Substitutions in a minibinder against a bacterial Hpt domain

The target is a bacterial Hpt domain-containing protein: MAGGHTVASQGHSGVSGPREGKRPTDVVWFERIALMDEKEIAGTLPVIDYDEALDRFGGNSALYKRLASKFTEDPHFADMEEALARNDAEEAYRAAHALKGVSGNLSFSELYSIAGSMSALLRDGDKETAAELLPSAKQAYVRVLDALVDLESLSL

The starting binder, a 91-residue minibinder, is the first template: MSPAIRRFYNFLKELLEEVEEYIEQAEEKLRERPTPKLRRQARNLIDLRDFIERLLDAVENSDDPEAALEEVYKEGGGFGDIFKGEYRLMR

Co-folded model of the target and the binder:
Amino acid sequence: MAGGHTVASQGHSGVSGPREGKRPTDVVWFERIALMDEKEIAGTLPVIDYDEALDRFGGNSALYKRLASKFTEDPHFADMEEALARNDAEEAYRAAHALKGVSGNLSFSELYSIAGSMSALLRDGDKETAAELLPSAKQAYVRVLDALVDLESLSL
Amino acid sequence: MSPAIRRFYNFLKELLEEVEEYIEQAEEKLRERPTPKLRRQARNLIDLRDFIERLLDAVENSDDPEAALEEVYKEGGGFGDIFKGEYRLMR
Repeated sequence: MAGGHTVASQGHSGVSGPREGKRPTDVVWFERIALMDEKEIAGTLPVIDYDEALDRFGGNSALYKRLASKFTEDPHFADMEEALARNDAEEAYRAAHALKGVSGNLSFSELYSIAGSMSALLRDGDKETAAELLPSAKQAYVRVLDALVDLESLSL
Repeated sequence: MSPAIRRFYNFLKELLEEVEEYIEQAEEKLRERPTPKLRRQARNLIDLRDFIERLLDAVENSDDPEAALEEVYKEGGGFGDIFKGEYRLMR
């Protein structure tokens, strides 16, 4: 009892201690866990969190679909990919940050998580680690596009 | 107005009419059967309407609509990025 939490929610990520050279602080420790586990965390998230999306748009699926459908033409993923390819970290950051913003507001939870990690890495100057996440971001982006196509064909 | 700004203005006007209809429906449901979820959803629609009205004001009342819109996007909470993206598609 004293040594145990009641069934703790600590079961998802492994308890791998912080690295030898740097003691955890609240900010550094959380950032390092997010970066090390991003692919696992993103894999547990929905492509679209429809309950969150509908709530944000007043329960109106038609309103959500109208605004979310334009994401198929959103340029920010392509802009981020191209900026990374030409080693333009400033433009890559701007695109990743915008992609994170749109994804969060349209409840693309998987893409939001990965774009957020890439944005933070790019802000901090770690373009190499951000580039390692690009394949995961592309998979999440394609899953969103596929989900939006399915949404258009199913509800009308 | 540039053609892109005119297209965006027309989109905002049409969307405003749609959102106002949804607000009326939500308010009617609240009068009949108020719930915390329905109140939150109605408030979210009102916030969206208010944001659309700020965008329209920026277009109508500025000599430089694109600069005025950028200031509104910054203050829009979650909606700013969505509507900035919509305008980009109309340029």

All structures here are computer-generated, and every effect on binding is predicted from them rather than measured.

The first mutant changes Gln41 to Ala, Gly78 to Asp and Leu89 to Tyr. Gln41 rests on the target's Asp55 and Gly58, the Gly78 backbone hydrogen-bonds to its Asn105, and Leu89 touches its Glu73. Our model estimates that these substitutions greatly diminish binding. The mutant has no reliable placement, so its contacts cannot explain the result.

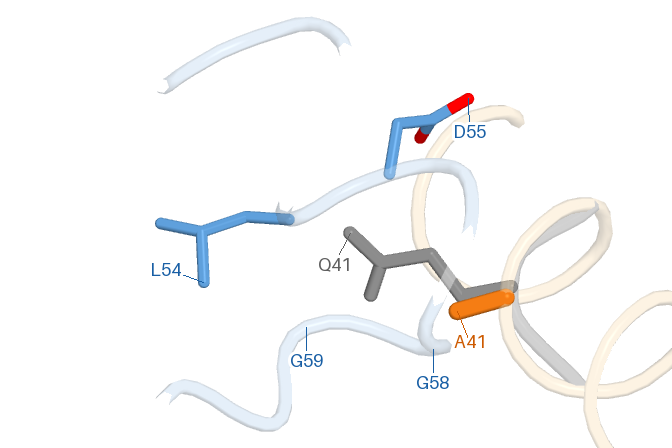
Gln41 to Ala on the template's pose near target Asp55 and Gly58, with the old side chain gray, the new one orange and target residues blue. Here and below, any dashes link polar atoms that lie close in one sampled model; the text goes by what most predictions agree on, which may be fewer bonds.

Next, the first helix takes Glu14 to Asn, Leu15 to Arg and Glu18 to Gln. All three face the target's Arg66: Glu14 grazes it, Leu15 lies against it and Glu18 forms a salt bridge. In this variant, predicted binding is much weaker than in the template. The binder sits differently, with Arg15 brushing target Asp55 and neither amide holding a contact. Replacing two acids and adding a positive charge probably makes this face unsuitable for Arg66.

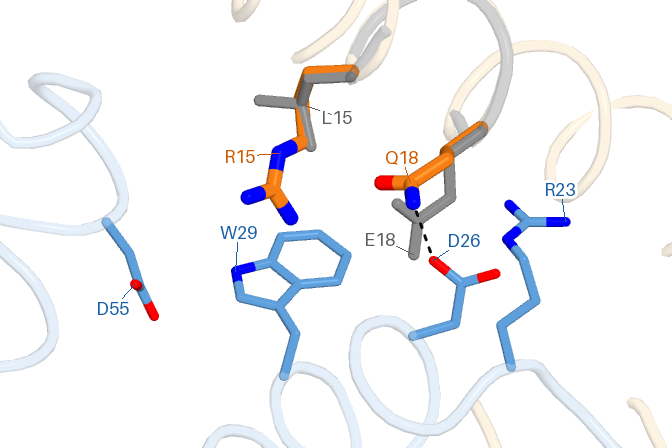
Leu15 to Arg and Glu18 to Gln, with the old binder laid onto the new pose near target Arg23, Asp26, Trp29 and Asp55.

The third mutant combines Glu14 to Leu, Arg40 to Tyr and Leu89 to Met. Glu14 skims the target's Arg66, Arg40 makes a salt bridge to its Asp55, and Leu89 meets its Glu73. After these substitutions, the binder is expected to bind far more loosely. No dependable pose emerges, though losing the charge pair with Asp55 is a plausible cost.

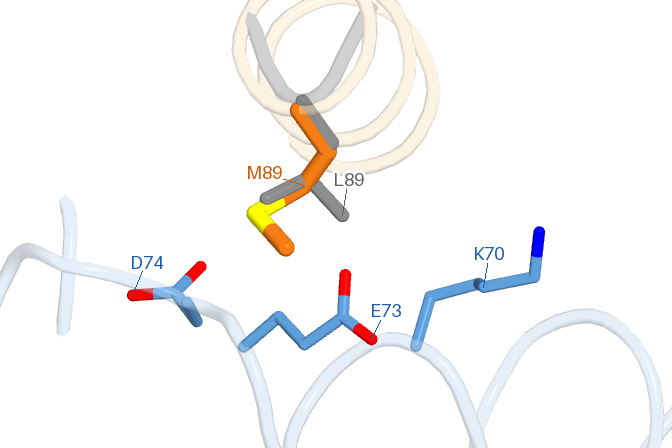
Leu89 to Met, laid onto the template's pose near target Lys70, Glu73 and Asp74.

Phe11 to Tyr, Gln41 to Ala and Asn44 to Lys come next. Phe11 lightly touches the target's Arg66 and Leu67, while in the second helix Gln41 covers its Asp55 and Gly58 and Asn44 hydrogen-bonds to the Asp55 backbone. Our model estimates a large loss of binding. Placement is again uncertain. Alanine may be too short, and lysine too long, to preserve the fit around Asp55.

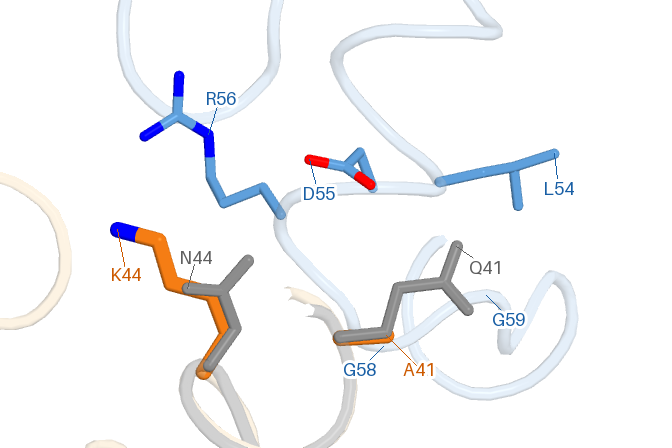
Asn44 to Lys and Gln41 to Ala, laid onto the template's pose near target Asp55, Arg56 and Gly58.

The fifth mutant changes Asp81 to Glu in the fourth helix and Leu89 to Arg in the terminal loop. These touch the target's Gly101 and Glu73, respectively. In this variant, predicted binding is stronger than in the template. Glu81 reaches target Ala98, and Arg89 lies along target Lys70 and Glu73, forming a salt bridge with the latter. Binder Ile82 trades contact with target Asn105 for Val102. The longer reach and the new charge pair could each help. This mutant becomes the template.

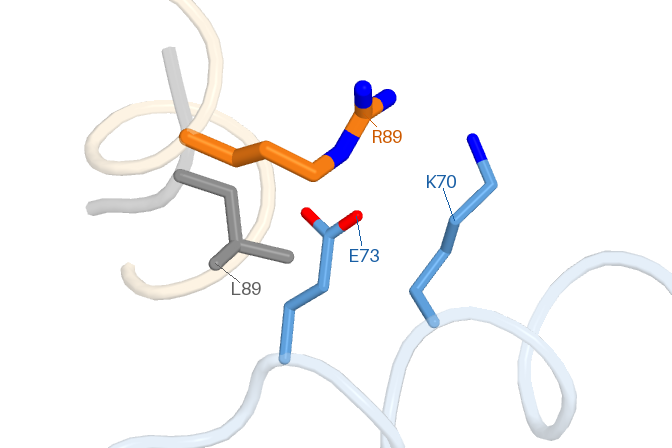
Leu89 to Arg beside target Lys70 and Glu73.

Glu14 to Asn, Gln25 to Arg and Glu86 to Leu follow. In the current template, Glu14 and Glu86 form salt bridges with the target's Arg66 and Lys70, and Gln25 has no lasting contact. After these substitutions, the binder is predicted to bind more loosely. Asn14 only grazes Arg66, Leu86 leans on Lys70, and Arg25 finds no partner. Binder Arg88 gains a salt bridge to target Asp79, but Arg89 loses its own. The new contacts apparently do not repay the lost charge pairs.

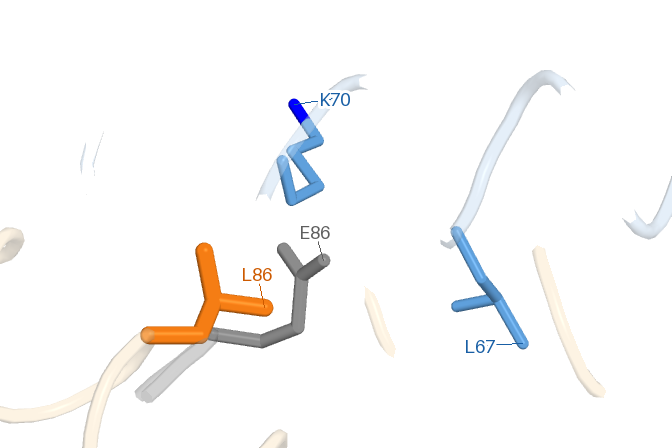
Glu86 to Leu beside target Leu67 and Lys70.

The seventh mutant carries Phe11 to Leu, Asn44 to Thr and Leu45 to Ile. Phe11 brushes the target's Arg66, Asn44 bonds to its Asp55 backbone and touches its Arg56, and Leu45 covers its Phe57 and Gly58. Our model estimates that binding falls sharply. There is no trustworthy pose to inspect. Threonine and isoleucine both branch close to the backbone, which may suit this closely fitted helix poorly.

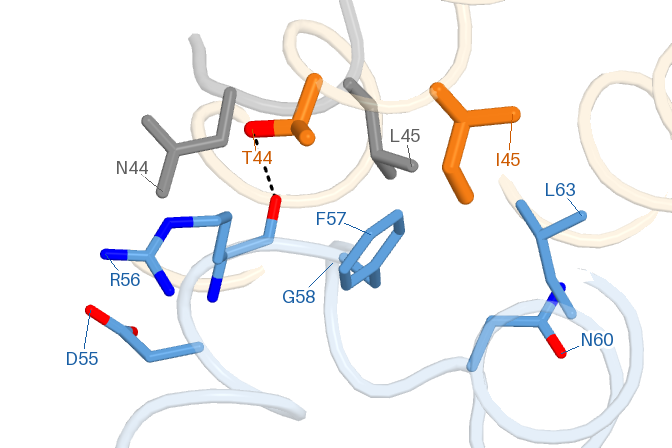
Asn44 to Thr and Leu45 to Ile near target Asp55, Arg56, Phe57 and Gly58.

Next are Glu14 to Gln and Tyr22 to Trp. Glu14 pairs with the target's Arg66, and Tyr22 lies over its Asn60 and Leu63. In this variant, computed binding is much weaker than in the template. Trp22 keeps both of the tyrosine's partners, while Gln14 has no stable contact. The missing charge is the visible loss, although the larger ring may also fit less well.

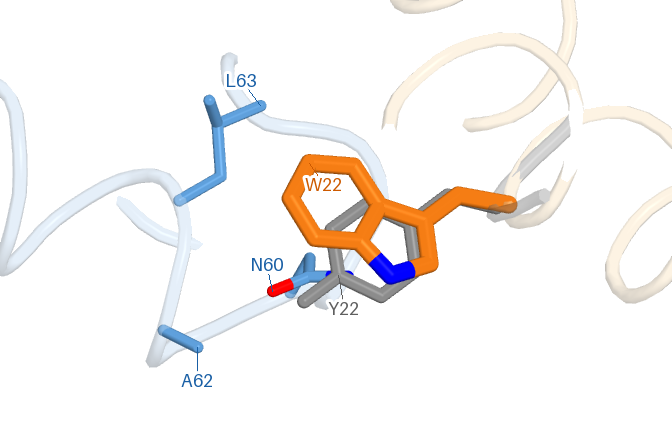
Tyr22 to Trp beside target Asn60, Ala62 and Leu63.

The ninth mutant changes Phe11 to Ser, Asn44 to Asp and Arg88 to Ile. Phe11 skims the target's Arg66, Asn44 engages its Asp55 backbone and Arg56, and Arg88 rests on its Pro75. After these substitutions, the binder is expected to bind far more loosely. Ser11 and Asp44 only graze target Lys70 and Arg56, respectively, and Ile88 holds nothing. Binder Glu81 picks up target His76, but Gln41 and Leu45 lose contacts. Aspartate lacks asparagine's hydrogen-bond donor and brings a like charge near Asp55, which may loosen the second helix.

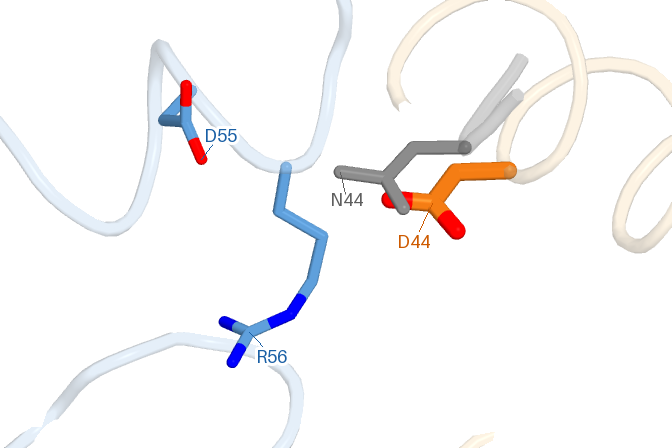
Asn44 to Asp beside target Asp55 and Arg56.

Gly78 to Asn, Gly85 to Met and Glu86 to Tyr are tried together. Gly78, in the loop before the fourth helix, brushes the target's Gly101, Val102 and Asn105. Within that helix, Gly85 has no steady partner and Glu86 pairs with target Lys70. Our model estimates that these substitutions boost binding. Asn78 touches target Arg56, and the backbones of binder residues 77, 78 and 80 hydrogen-bond to target Asn105. Met85 settles among the target's Lys70, Phe71, Asp74 and Val102. Tyr86 covers its Leu67 and Lys70 and bonds to its Arg66 backbone. Burying more surface probably outweighs the lost salt bridge, though no single substitution can be credited. All three enter the template.

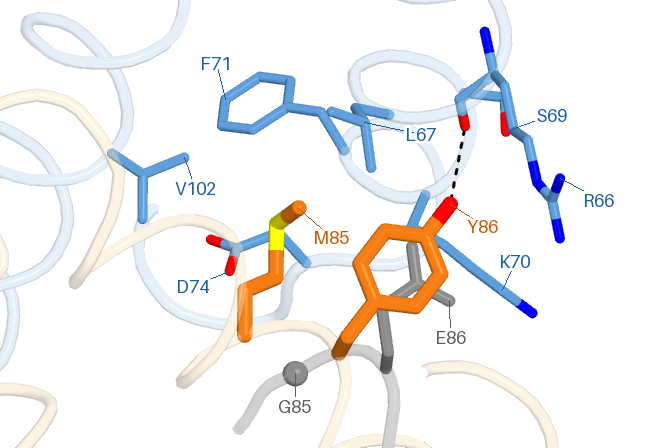
Gly85 to Met and Glu86 to Tyr near target Arg66, Leu67, Lys70, Phe71, Asp74 and Val102.

The eleventh mutant takes Tyr22 to Asp, Arg40 to Ser and Leu45 to Asp. Tyr22 covers the target's Asn60 and Leu63, Arg40 pairs with its Asp55, and Leu45 meets its Phe57 and Gly58. In this variant, predicted binding is far weaker than in the template. The binder shifts, both new aspartates pair with target Arg66, and Ser40 and Gln41 are left without their hold on Asp55. New salt bridges seem a poor exchange for the original nonpolar contacts and alignment.

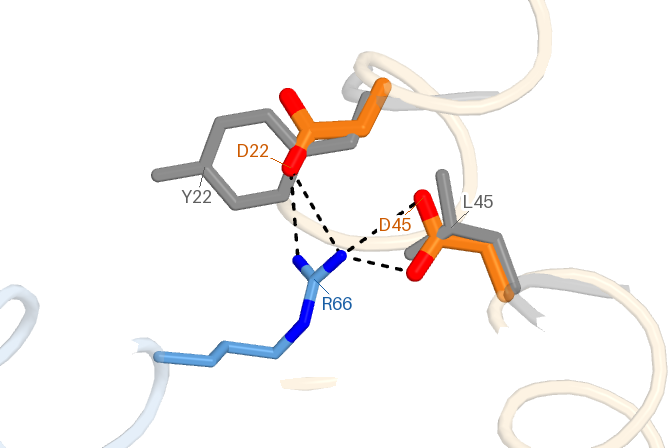
Leu45 to Asp and Tyr22 to Asp near target Arg66, with the old binder laid onto the new pose.

Tyr22 to Asn, Gln41 to His and Asn78 to Ser follow. Tyr22 rests on the target's Asn60 and Leu63, Gln41 bonds to its Asp55 and touches its Gly58, and Asn78 engages its Arg56 and Asn105. After these substitutions, the binder is predicted to bind much more loosely. The pose is unresolved, so the cause is unclear, but the smaller side chains at 22 and 78 may leave gaps.

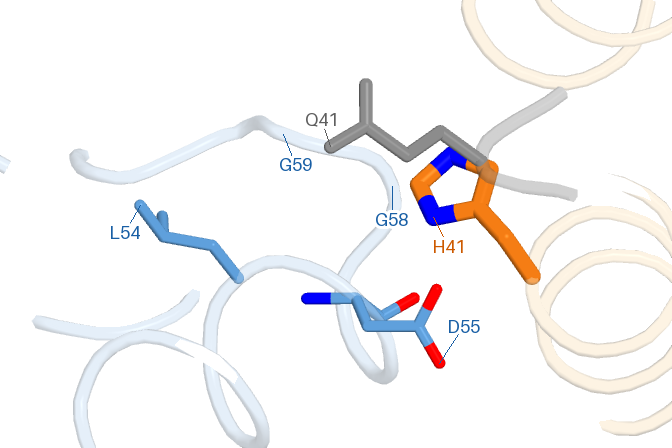
Gln41 to His near target Leu54, Asp55, Gly58 and Gly59.

The thirteenth mutant changes Leu45 to Phe, Ile82 to Arg and Arg88 to Asn. Leu45 lies on the target's Phe57 and Gly58, Ile82 nestles among its Phe57, Leu67, Asn105 and Leu106, and Arg88 hydrogen-bonds to its His76. Our model estimates that binding is greatly diminished. No convincing placement is found. Putting a long, charged arginine into the largely hydrophobic site of Ile82 is a likely contributor.

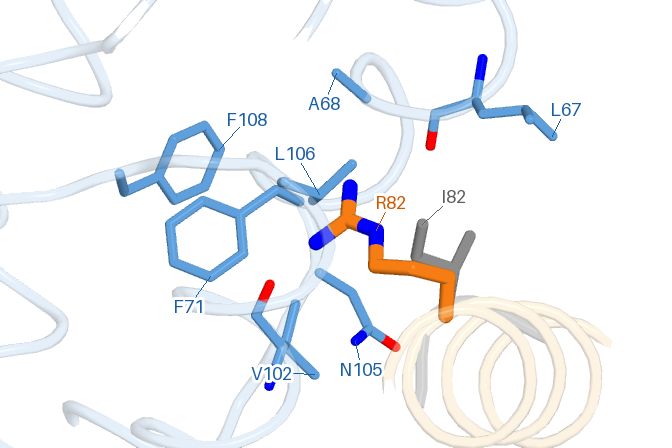
Ile82 to Arg, laid onto the template's pose near target Leu67, Phe71, Val102, Asn105 and Leu106.

Next come Leu45 to Asn and Glu81 to Thr. Leu45 touches the target's Phe57 and Gly58, while Glu81 lies on its Gly101 and Val102 and makes a backbone hydrogen bond to its Asn105. In this variant, computed binding is weaker than in the template. Asn45 bonds to the Gly58 backbone but leaves Phe57. Thr81 bonds to Asn105, while binder Gly77 and Asn78 lose their backbone bonds to it. The new polar contacts appear to be worth less than those displaced.

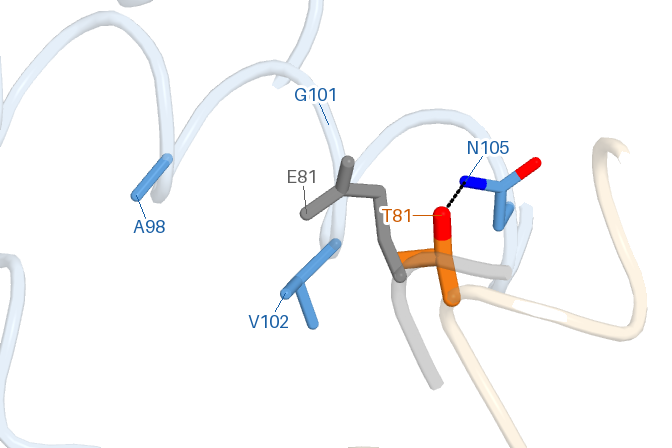
Glu81 to Thr near target Ala98, Gly101, Val102 and Asn105.

The fifteenth mutant combines Gln41 to His, Asn78 to Leu and Phe79 to Gln. Gln41 engages the target's Asp55 and Gly58, Asn78 its Arg56 and Asn105, and Phe79 its Arg56 and Phe57. After these substitutions, the binder is expected to bind far more loosely. His41 keeps the glutamine's contacts and adds target Gly59. Leu78 moves to target Gly101, Gln79 merely brushes Asn105, and binder residues 77, 78 and 80 lose their backbone bonds to Asn105. The disturbed loop is the likelier cause.

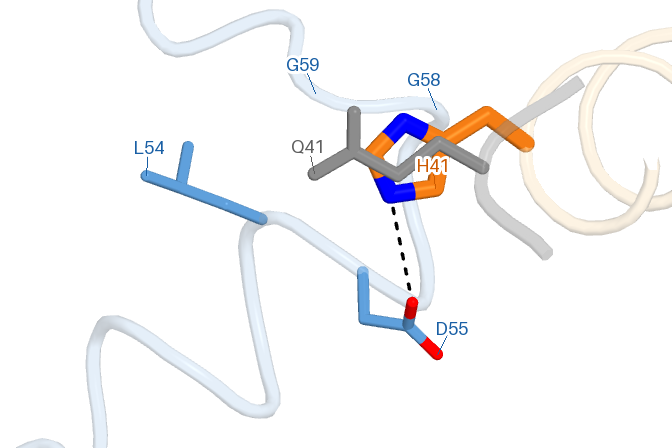
Gln41 to His beside target Asp55, Gly58 and Gly59.

Gln41 to His is then joined by Glu81 to Phe and Arg89 to Pro. Gln41 holds the target's Asp55 and Gly58, Glu81 meets its Gly101, Val102 and Asn105, and Arg89 forms a salt bridge with its Glu73. Our model estimates that these substitutions improve binding. His41 retains the Asp55 hydrogen bond and adds one to the Gly58 backbone. Phe81 spreads over target Ala98, Gly101 and Val102, where small side chains plausibly leave room for a flat ring, and keeps the backbone bond to Asn105. Pro89 has no lasting contact, so the Glu73 salt bridge seems dispensable here. This mutant becomes the template.

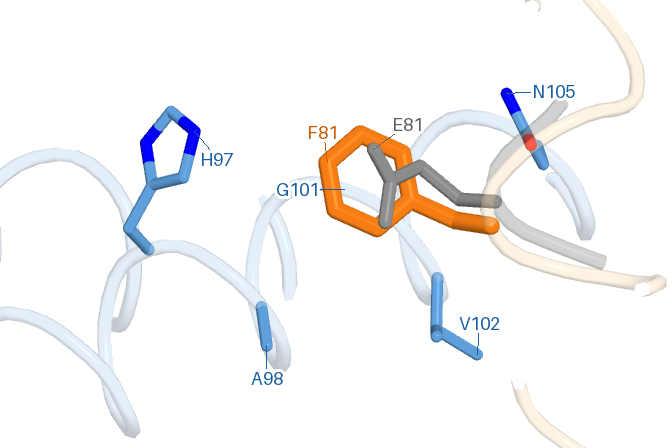
Glu81 to Phe near target His97, Ala98, Gly101, Val102 and Asn105.

Another mutant changes Asn44 to Ser and Phe81 to Leu. Asn44 bonds to the target's Asp55 backbone and touches its Arg56, and Phe81 spans its Ala98, Gly101 and Val102. In this variant, predicted binding is much weaker than in the template. Ser44 keeps the hydrogen bond but loses Arg56, and Leu81 touches only Gly101, without the backbone bond to target Asn105. Binder Arg40, His41 and Leu45 also lose contacts. Both smaller side chains probably underfill their sites.

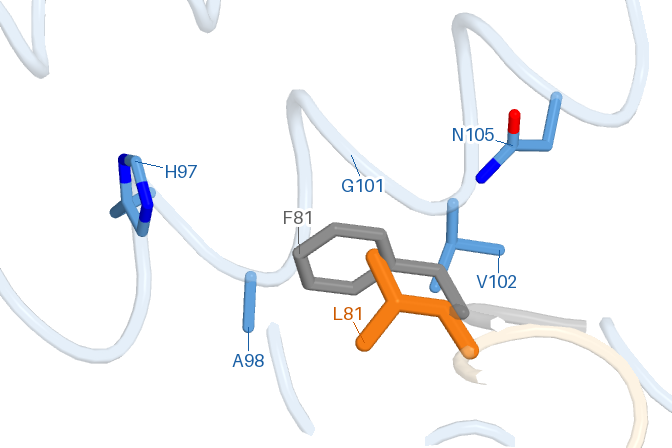
Phe81 to Leu near target Ala98, Gly101, Val102 and Asn105.

Glu14 to Tyr, Glu18 to Asp and Arg40 to Lys follow. Both glutamates form salt bridges with the target's Arg66, and Arg40 forms one with its Asp55. After these substitutions, the binder is predicted to bind more loosely. Asp18 and Lys40 preserve their charge pairs, but Tyr14 only grazes Arg66. Binder Val19 and Leu48 lose target Leu63 and Phe57, respectively. The missing acid at 14 and the looser nonpolar fit may both contribute.

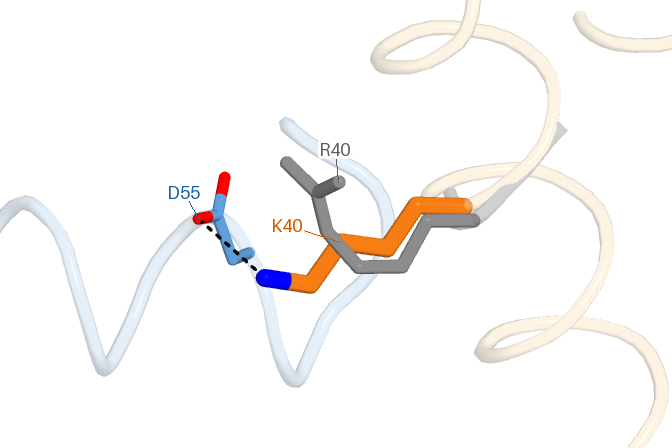
Arg40 to Lys beside target Asp55.

The best design is the sixteenth mutant, which has a confidently modelled interface and is predicted to bind far better than the start. Relative to the start, it carries Gln41 to His, Gly78 to Asn, Asp81 to Phe, Gly85 to Met, Glu86 to Tyr and Leu89 to Pro.

Its sequence is: MSPAIRRFYNFLKELLEEVEEYIEQAEEKLRERPTPKLRRHARNLIDLRDFIERLLDAVENSDDPEAALEEVYKEGGNFGFIFKMYYRPMR

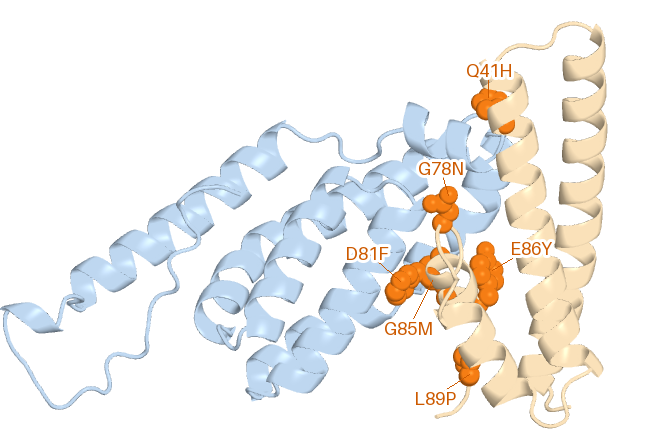
The whole final complex, with the target pale blue, the binder pale orange and side chains that differ from the start as orange spheres.

Every mutant carries several substitutions, so preferences at single positions remain inferences. On the binder's first helix, the predictions favor glutamates at 14 and 18 for the target's Arg66, with Val19 and Tyr22 covering its Leu63. On the second, they favor Arg40 and His41 around target Asp55, Asn44 against the Asp55 backbone and Arg56, and leucines at 45 and 48 on target Phe57.

In the binder's loop and fourth helix, they favor Asn78 and Phe79 beside target Arg56, and a backbone shaped to hydrogen-bond repeatedly to target Asn105. Large nonpolar or aromatic side chains complete this face: Phe81 over the target's Ala98, Gly101 and Val102, Ile82 by its Phe57, Leu67 and Leu106, Met85 by its Phe71, and Tyr86 along its Leu67 and Lys70. Arg88 adds a hydrogen bond to target His76, while position 89 needs no contact.

The predictions disfavor removing the charge at binder position 14, replacing Asn44, shrinking Phe81, disturbing the loop at 78 and 79, and placing charged or polar side chains at 45 or 82. They give little reason to add a salt bridge or hydrogen bond at the expense of that close nonpolar fit.